# Substitutions in a minibinder against a Bacteroidota helix-turn-helix protein

The binder covered a largely hydrophobic surface on a helix-turn-helix domain-containing protein from Bacteroidota. That surface took in the target's N-terminal helices, the loop that follows them and a short stretch near the C-terminus.

Target sequence: MNIQTANTLFDQGVFSAMYKAGFITAKVFTYREIYLWVHAQVQTRHITKNQAVSEAATKFDKDERTVWRALNSFTA

Starting binder, with 81 residues and four helices: MSERQRRLIELLLDSPDARAVLHLFLYENRRNVFRQYELAKGSDDREGREAARAAYEFVRDRSDENAERLARALAAWLDAQ

Computed backbone of the complex, before any changes:
Amino acid sequence: MNIQTANTLFDQGVFSAMYKAGFITAKVFTYREIYLWVHAQVQTRHITKNQAVSEAATKFDKDERTVWRALNSFTA
Amino acid sequence: MSERQRRLIELLLDSPDARAVLHLFLYENRRNVFRQYELAKGSDDREGREAARAAYEFVRDRSDENAERLARALAAWLDAQ
């Protein structure tokens, strides 16, 4: 539910406008990439979310806390 | 009312989740928002001043009124570019 809504905000350019205005950093775009990749792995490979998070940490060069923060940003 | 303004207003008024996500990221970056609000006070850019004020008010009070004001202000700012 929140990711579908967040994707709509991205498609309408809301986060790009806020970034251009200087209100936010580019972090929201990175977090969206992490979210989409993790959920795609769980869905297509039938692995646990914990395993996908561990792999995302390596793929995106982030610690696992950052990966979980990205996932939780779109479920609040 | 521009098409961009209409779309943003509809999105933010129709979706509590959209307001929550937007508020989360603005609140996480509230120092940037407050800084832009202070910088905008000396600016000749009317649309930029209103966008900064609207973002500042929305960080402080996540009401439907402030969400609509922010949507309207961001749309106007982008249309003026």

Every structure here, and every gain, loss or lack of change, was estimated by computation rather than measured. Each design was built on the running best, initially the starting binder, and compared with it.

## Design 1: Q36L

Binder Q36, in helix 2, lay against target loop residues G22 and F23. Replacing it with leucine was predicted to be very harmful. The complex could not be modelled reliably, so a need for the polar amide was only a possible explanation.

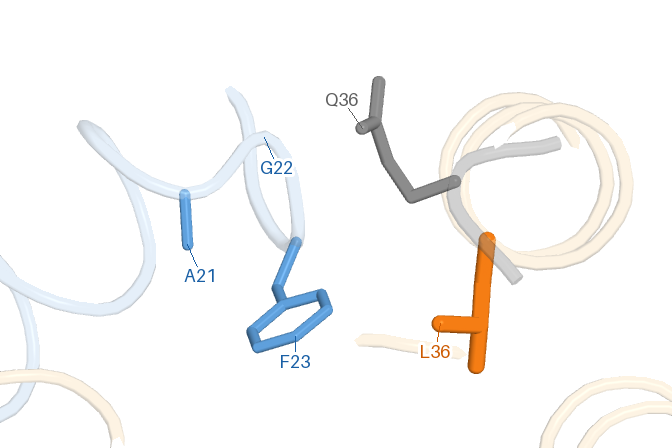
Q36L beside target A21, G22 and F23, with the old side chain gray, the new one orange and target residues blue. Here and below, any dashes link polar atoms that lie close in one sampled model; the text goes by what most predictions agree on, which may be fewer bonds.

## Design 2: L24K

Binder L24, also in helix 2, touched target S73. The lysine variant ranked far better and became the running best. K24 still touched S73, while binder D17 lost target N2. A flexible, charged side chain probably suited this polar edge better than leucine, although the contacts alone did not explain so large a gain.

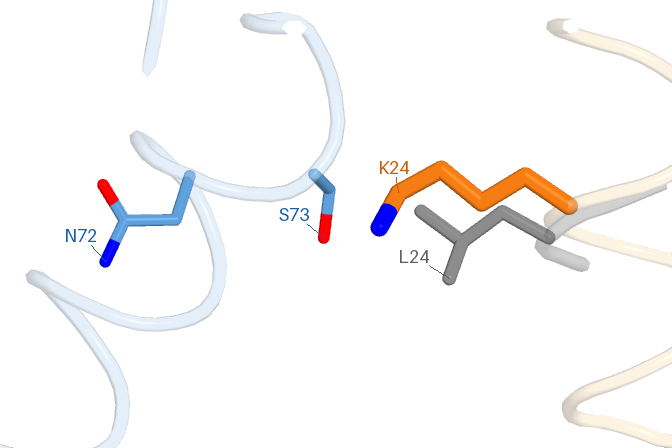
L24K near target N72 and S73.

## Design 3: N29S and Q36F

In helix 2, binder N29 contacted target I24, and binder Q36 met target G22 and F23. The pair of substitutions strongly underperformed in silico. Both new residues kept those partners, but binder F25 traded target F15 for Y31, and binder L26 and W77 lost target F23 and K20, respectively. Either substitution may have disturbed the wider fit.

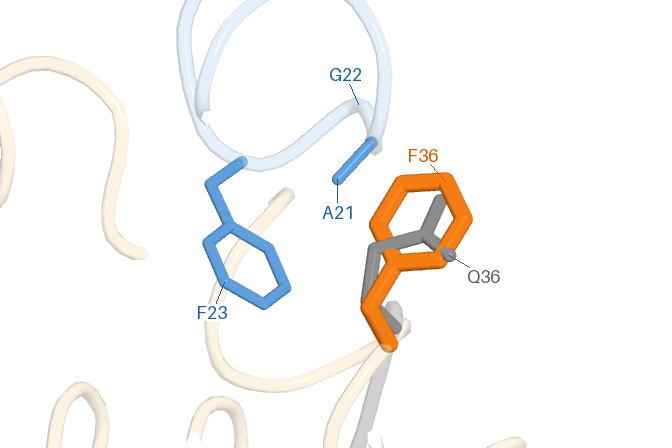
Q36F alongside target A21, G22 and F23.

## Design 4: L12F and L26Q

Binder L12, in helix 1, grazed target L9, while L26 in helix 2 rested on target M18 and F23. This design ranked far worse. Binder F12 only brushed target L9 and V14, and binder Q26 kept target F23 but exchanged M18 for I24. Several other contacts shifted too. Placing an amide on a hydrophobic patch was a plausible cost, though it was not tested alone.

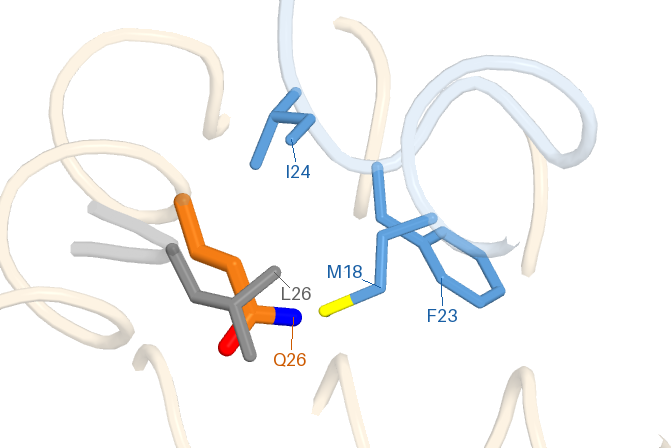
L26Q with target M18, F23 and I24.

## Design 5: F25L and L26W

Binder F25, in helix 2, sat among target F15, V28 and F74, and its neighbor L26 covered target M18 and F23. Substituting both was predicted to be very harmful. No dependable binding arrangement emerged. Shrinking one side chain while enlarging the next may have spoiled the match in shape.

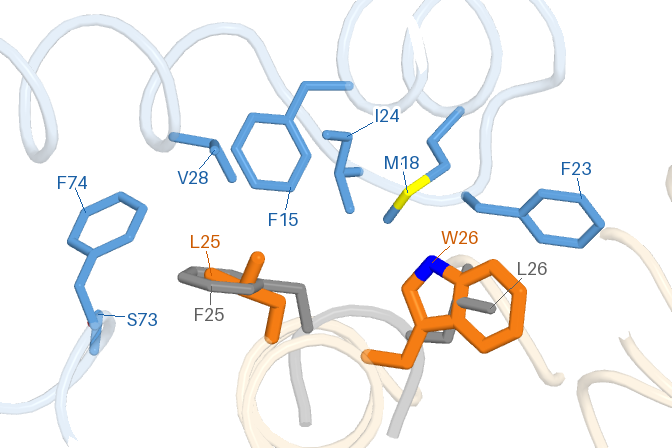
F25L and L26W amid target F15, M18, F23, I24, V28, S73 and F74.

## Design 6: F25M and L78Q

The ring of binder F25 contacted target F15, V28 and F74, and L78 in helix 4 touched target A17. The design underperformed in silico. Binder M25 kept target F15 and V28 and reached M1 and M18, but lost F74; binder Q78 stayed on target A17. Either the missing ring or the added polarity could have been responsible.

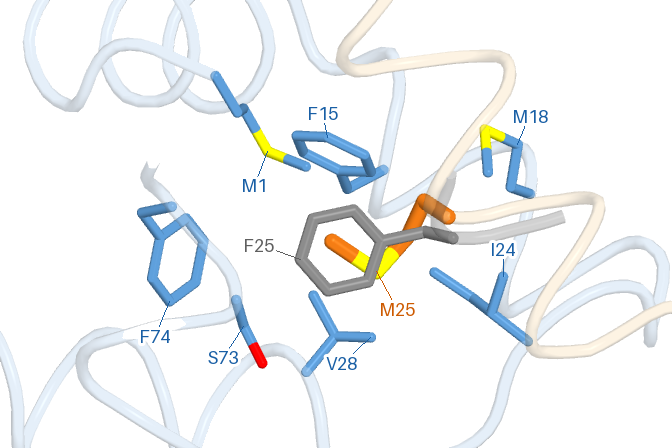
F25M surrounded by target M1, F15, M18, I24, V28, S73 and F74.

## Design 7: N32W and Q36Y

Binder N32 and Q36, a turn apart in helix 2, both met target F23, with Q36 also touching target G22. With aromatic residues at both positions, the design ranked far worse. Its placement on the target was uncertain. Two bulky rings may have crowded the loop.

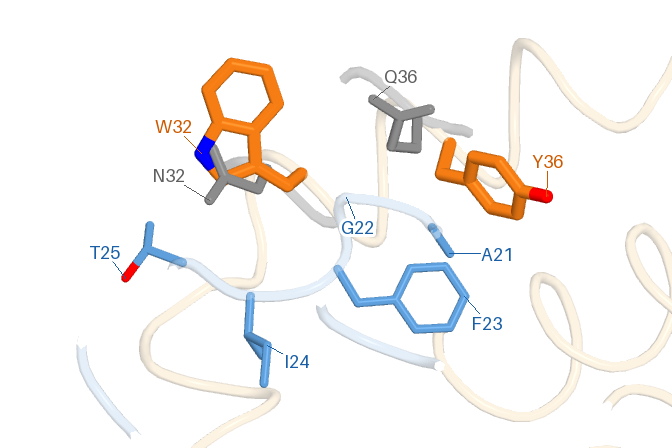
N32W and Q36Y beside the target stretch from A21 to T25.

## Design 8: D17N and A18L

Early in helix 2, binder D17 touched target T5 and binder A18 touched target L9. Together the substitutions were predicted to be very harmful. Binder N17 merely skimmed target M1, while binder L18 covered target T5 and L9. Binder L11 lost target L9, although K24 gained a hydrogen bond to the backbone of target N72. The larger leucine may have displaced its neighbors, or the lost charge may have mattered.

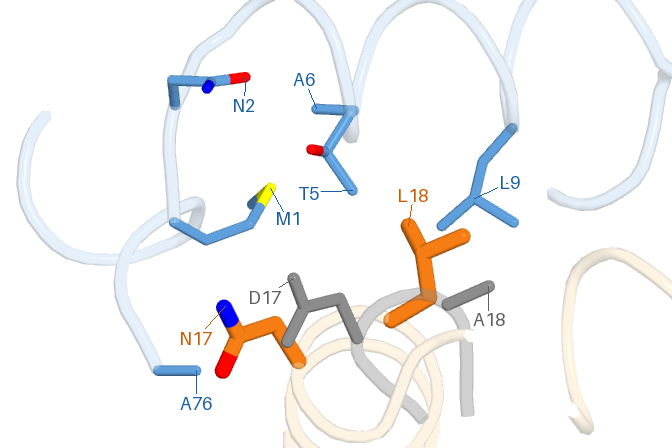
D17N and A18L near target M1, N2, T5, A6, L9 and A76.

## Design 9: F25M and L74W

Binder F25 lay against target F15, V28 and F74, while L74 in helix 4 scarcely reached target M18 and F23. The variant underperformed by a wide margin in silico. M25 retained the ring's partners, and binder W74 engaged target V14, M18 and F23. Despite other added contacts, binder V21, L26 and W77 lost target L9, F23 and K20, respectively. Tryptophan may have wedged the surfaces apart, but its effect could not be separated from methionine's.

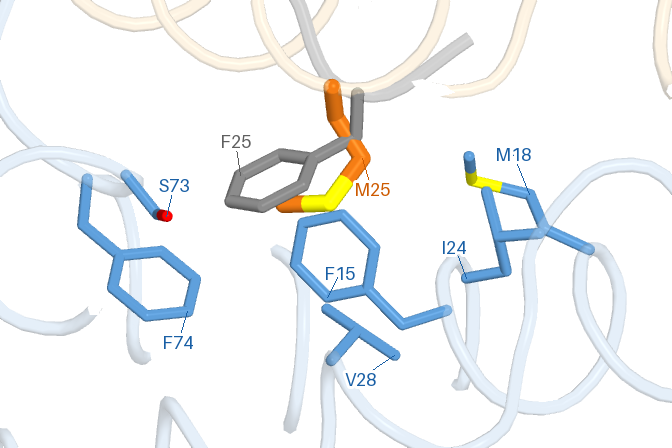
F25M with target F15, M18, I24, V28, S73 and F74.

## Design 10: N29S and N32D

Binder N29 and N32 contacted target I24 and F23, respectively. Changing both gave a design that ranked worse. Binder S29 stayed on target I24, but binder D32 made only glancing contact with target G22, F23 and T25. A carboxylate may have been unwelcome beside the aromatic ring, though the shorter serine could also have contributed.

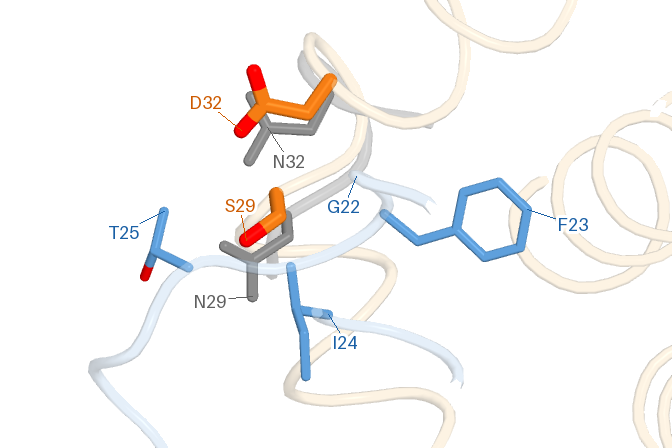
N29S and N32D along target G22, F23, I24 and T25.

## Design 11: V21L and L78I

Binder V21, in helix 2, touched target T5, A6 and L9, and binder L78 touched target A17. This design outperformed the running best in silico, and both substitutions were carried forward with L24K. I78 kept its partner, while binder L21 left target T5 and spanned A6, L9 and F74. Binder K24 gained hydrogen bonds to the backbone of target S73 and T75. Leucine's longer reach may have seated helix 2 against the target's C-terminal stretch, although I78 could have shared the credit.

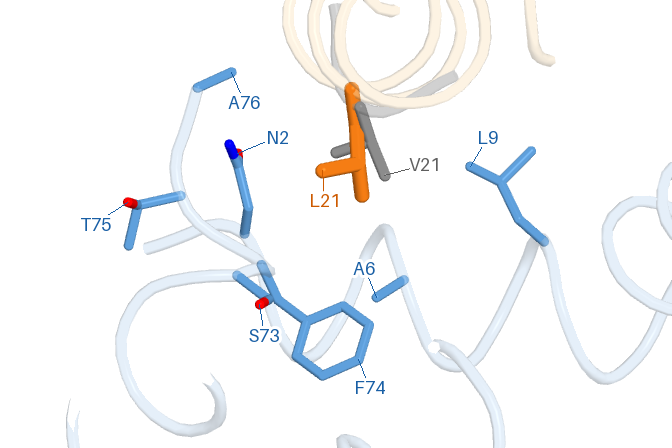
V21L among target N2, A6, L9 and residues S73 to A76.

## Design 12: D17L

Binder D17 rested against target T5. Leucine in its place was predicted to be harmless but offered no gain, so the aspartate stayed. L17 made the same contact, suggesting that this position did not require a negative charge.

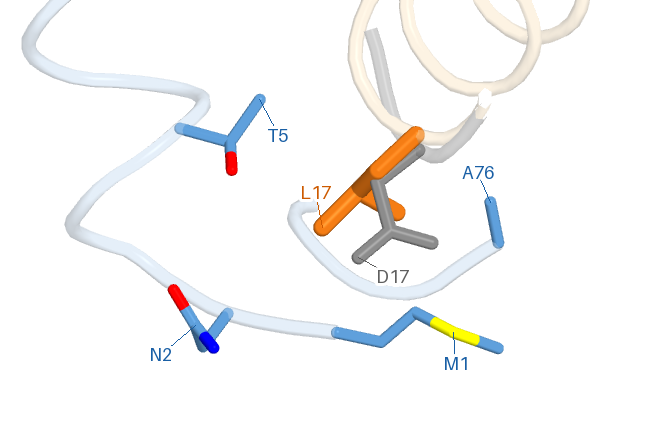
D17L next to target M1, N2, T5 and A76.

## Design 13: G48F and L70Y

Neither binder G48, in helix 3, nor L70, in helix 4, had a consistent target contact. The pair of substitutions was predicted to be helpful and joined the running best. Binder F48 now lay on target A21, and binder Y70 lightly touched target M18 and F23. Among other shifts, binder Q36 gained a hydrogen bond to the backbone of target A21, and binder A51 met target F23. The larger residues may have filled out the surface around the target loop; neither was tested alone.

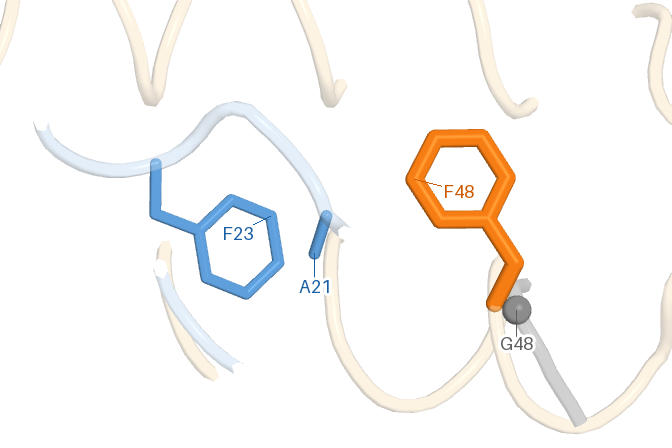
G48F near target A21 and F23.

## Design 14: A18V

Binder A18 contacted target L9. The valine variant ranked about the same and was not kept. V18 retained that contact. Binder L11 and L12 gained contacts while D17 and L21 lost some, so the shifts may have cancelled out.

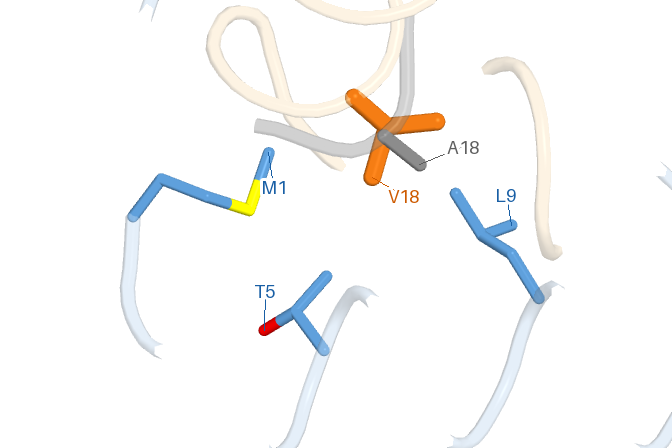
A18V with target M1, T5 and L9.

## Design 15: L21A

Binder L21 bridged target A6, L9, F15 and F74. Trimming it to alanine was predicted to be very harmful. Binder A21 touched only target M1, and binder K24 lost its hydrogen bonds to the backbone of target S73 and T75. This single substitution suggested that leucine both filled a hydrophobic hollow and helped position the lysine.

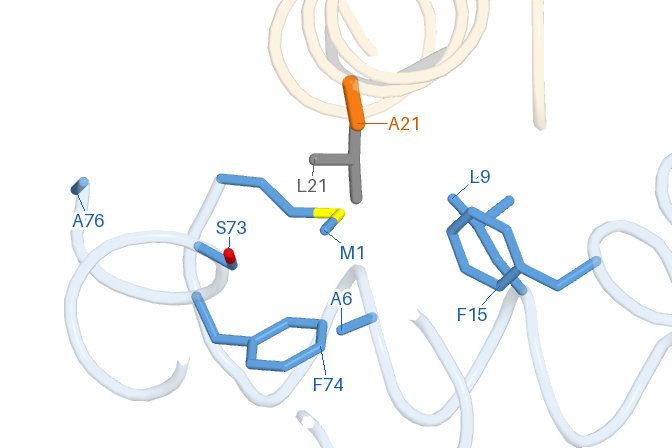
L21A amid target M1, A6, L9, F15, S73, F74 and A76.

## Design 16: Q36F

Binder Q36 lay against target A21, G22 and F23 and hydrogen-bonded to the A21 backbone. With phenylalanine there, the design ranked worse. F36 touched the same residues but could not form the hydrogen bond, a likely cost that fitted the poor showing of every design that replaced this glutamine.

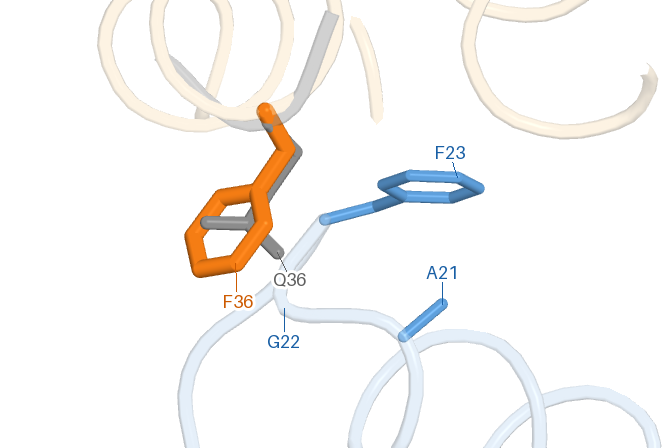
Q36F beside target A21, G22 and F23.

## The combined substitutions: V21L, L24K, G48F, L70Y and L78I

Design 13 was the overall best. It ranked far better than the starting binder, and its interface was predicted with confidence.

Final sequence: MSERQRRLIELLLDSPDARALLHKFLYENRRNVFRQYELAKGSDDREFREAARAAYEFVRDRSDENAERYARALAAWIDAQ

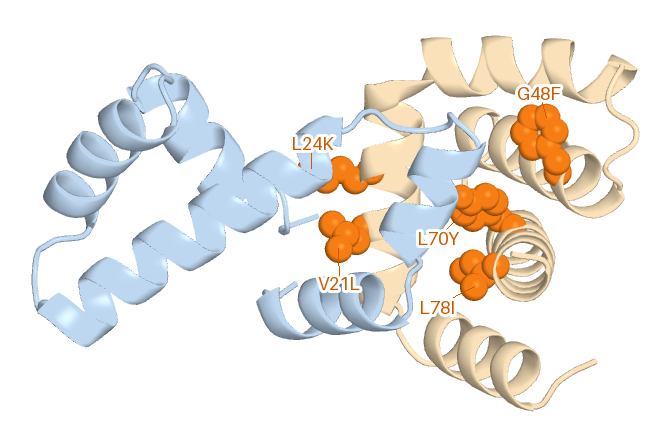
The final complex, with the target pale blue, the binder pale orange and side chains that differ from the start as orange spheres.

The predictions favored an interface carried by binder helix 2. Its hydrophobic center had L21 reaching from target A6 and L9 to F15 and F74, F25 among target F15, V28 and F74, and L26 on target M18 and F23. Long polar side chains flanked that center and hydrogen-bonded to the target backbone: binder K24 at target N72, S73 and T75, and binder Q36 at target A21. Binder F48 and Y70 were favored as a pair, while W77 and I78 covered the area around target A17.

Binder position 17 tolerated leucine and position 18 valine, without predicted gain. The clearest things to avoid were alanine at binder position 21, leucine in place of K24 and a hydrophobic replacement for Q36. Designs that altered binder F25, L26, N29 or N32 were also disfavored, though each carried two substitutions, so the case for keeping those residues was less direct.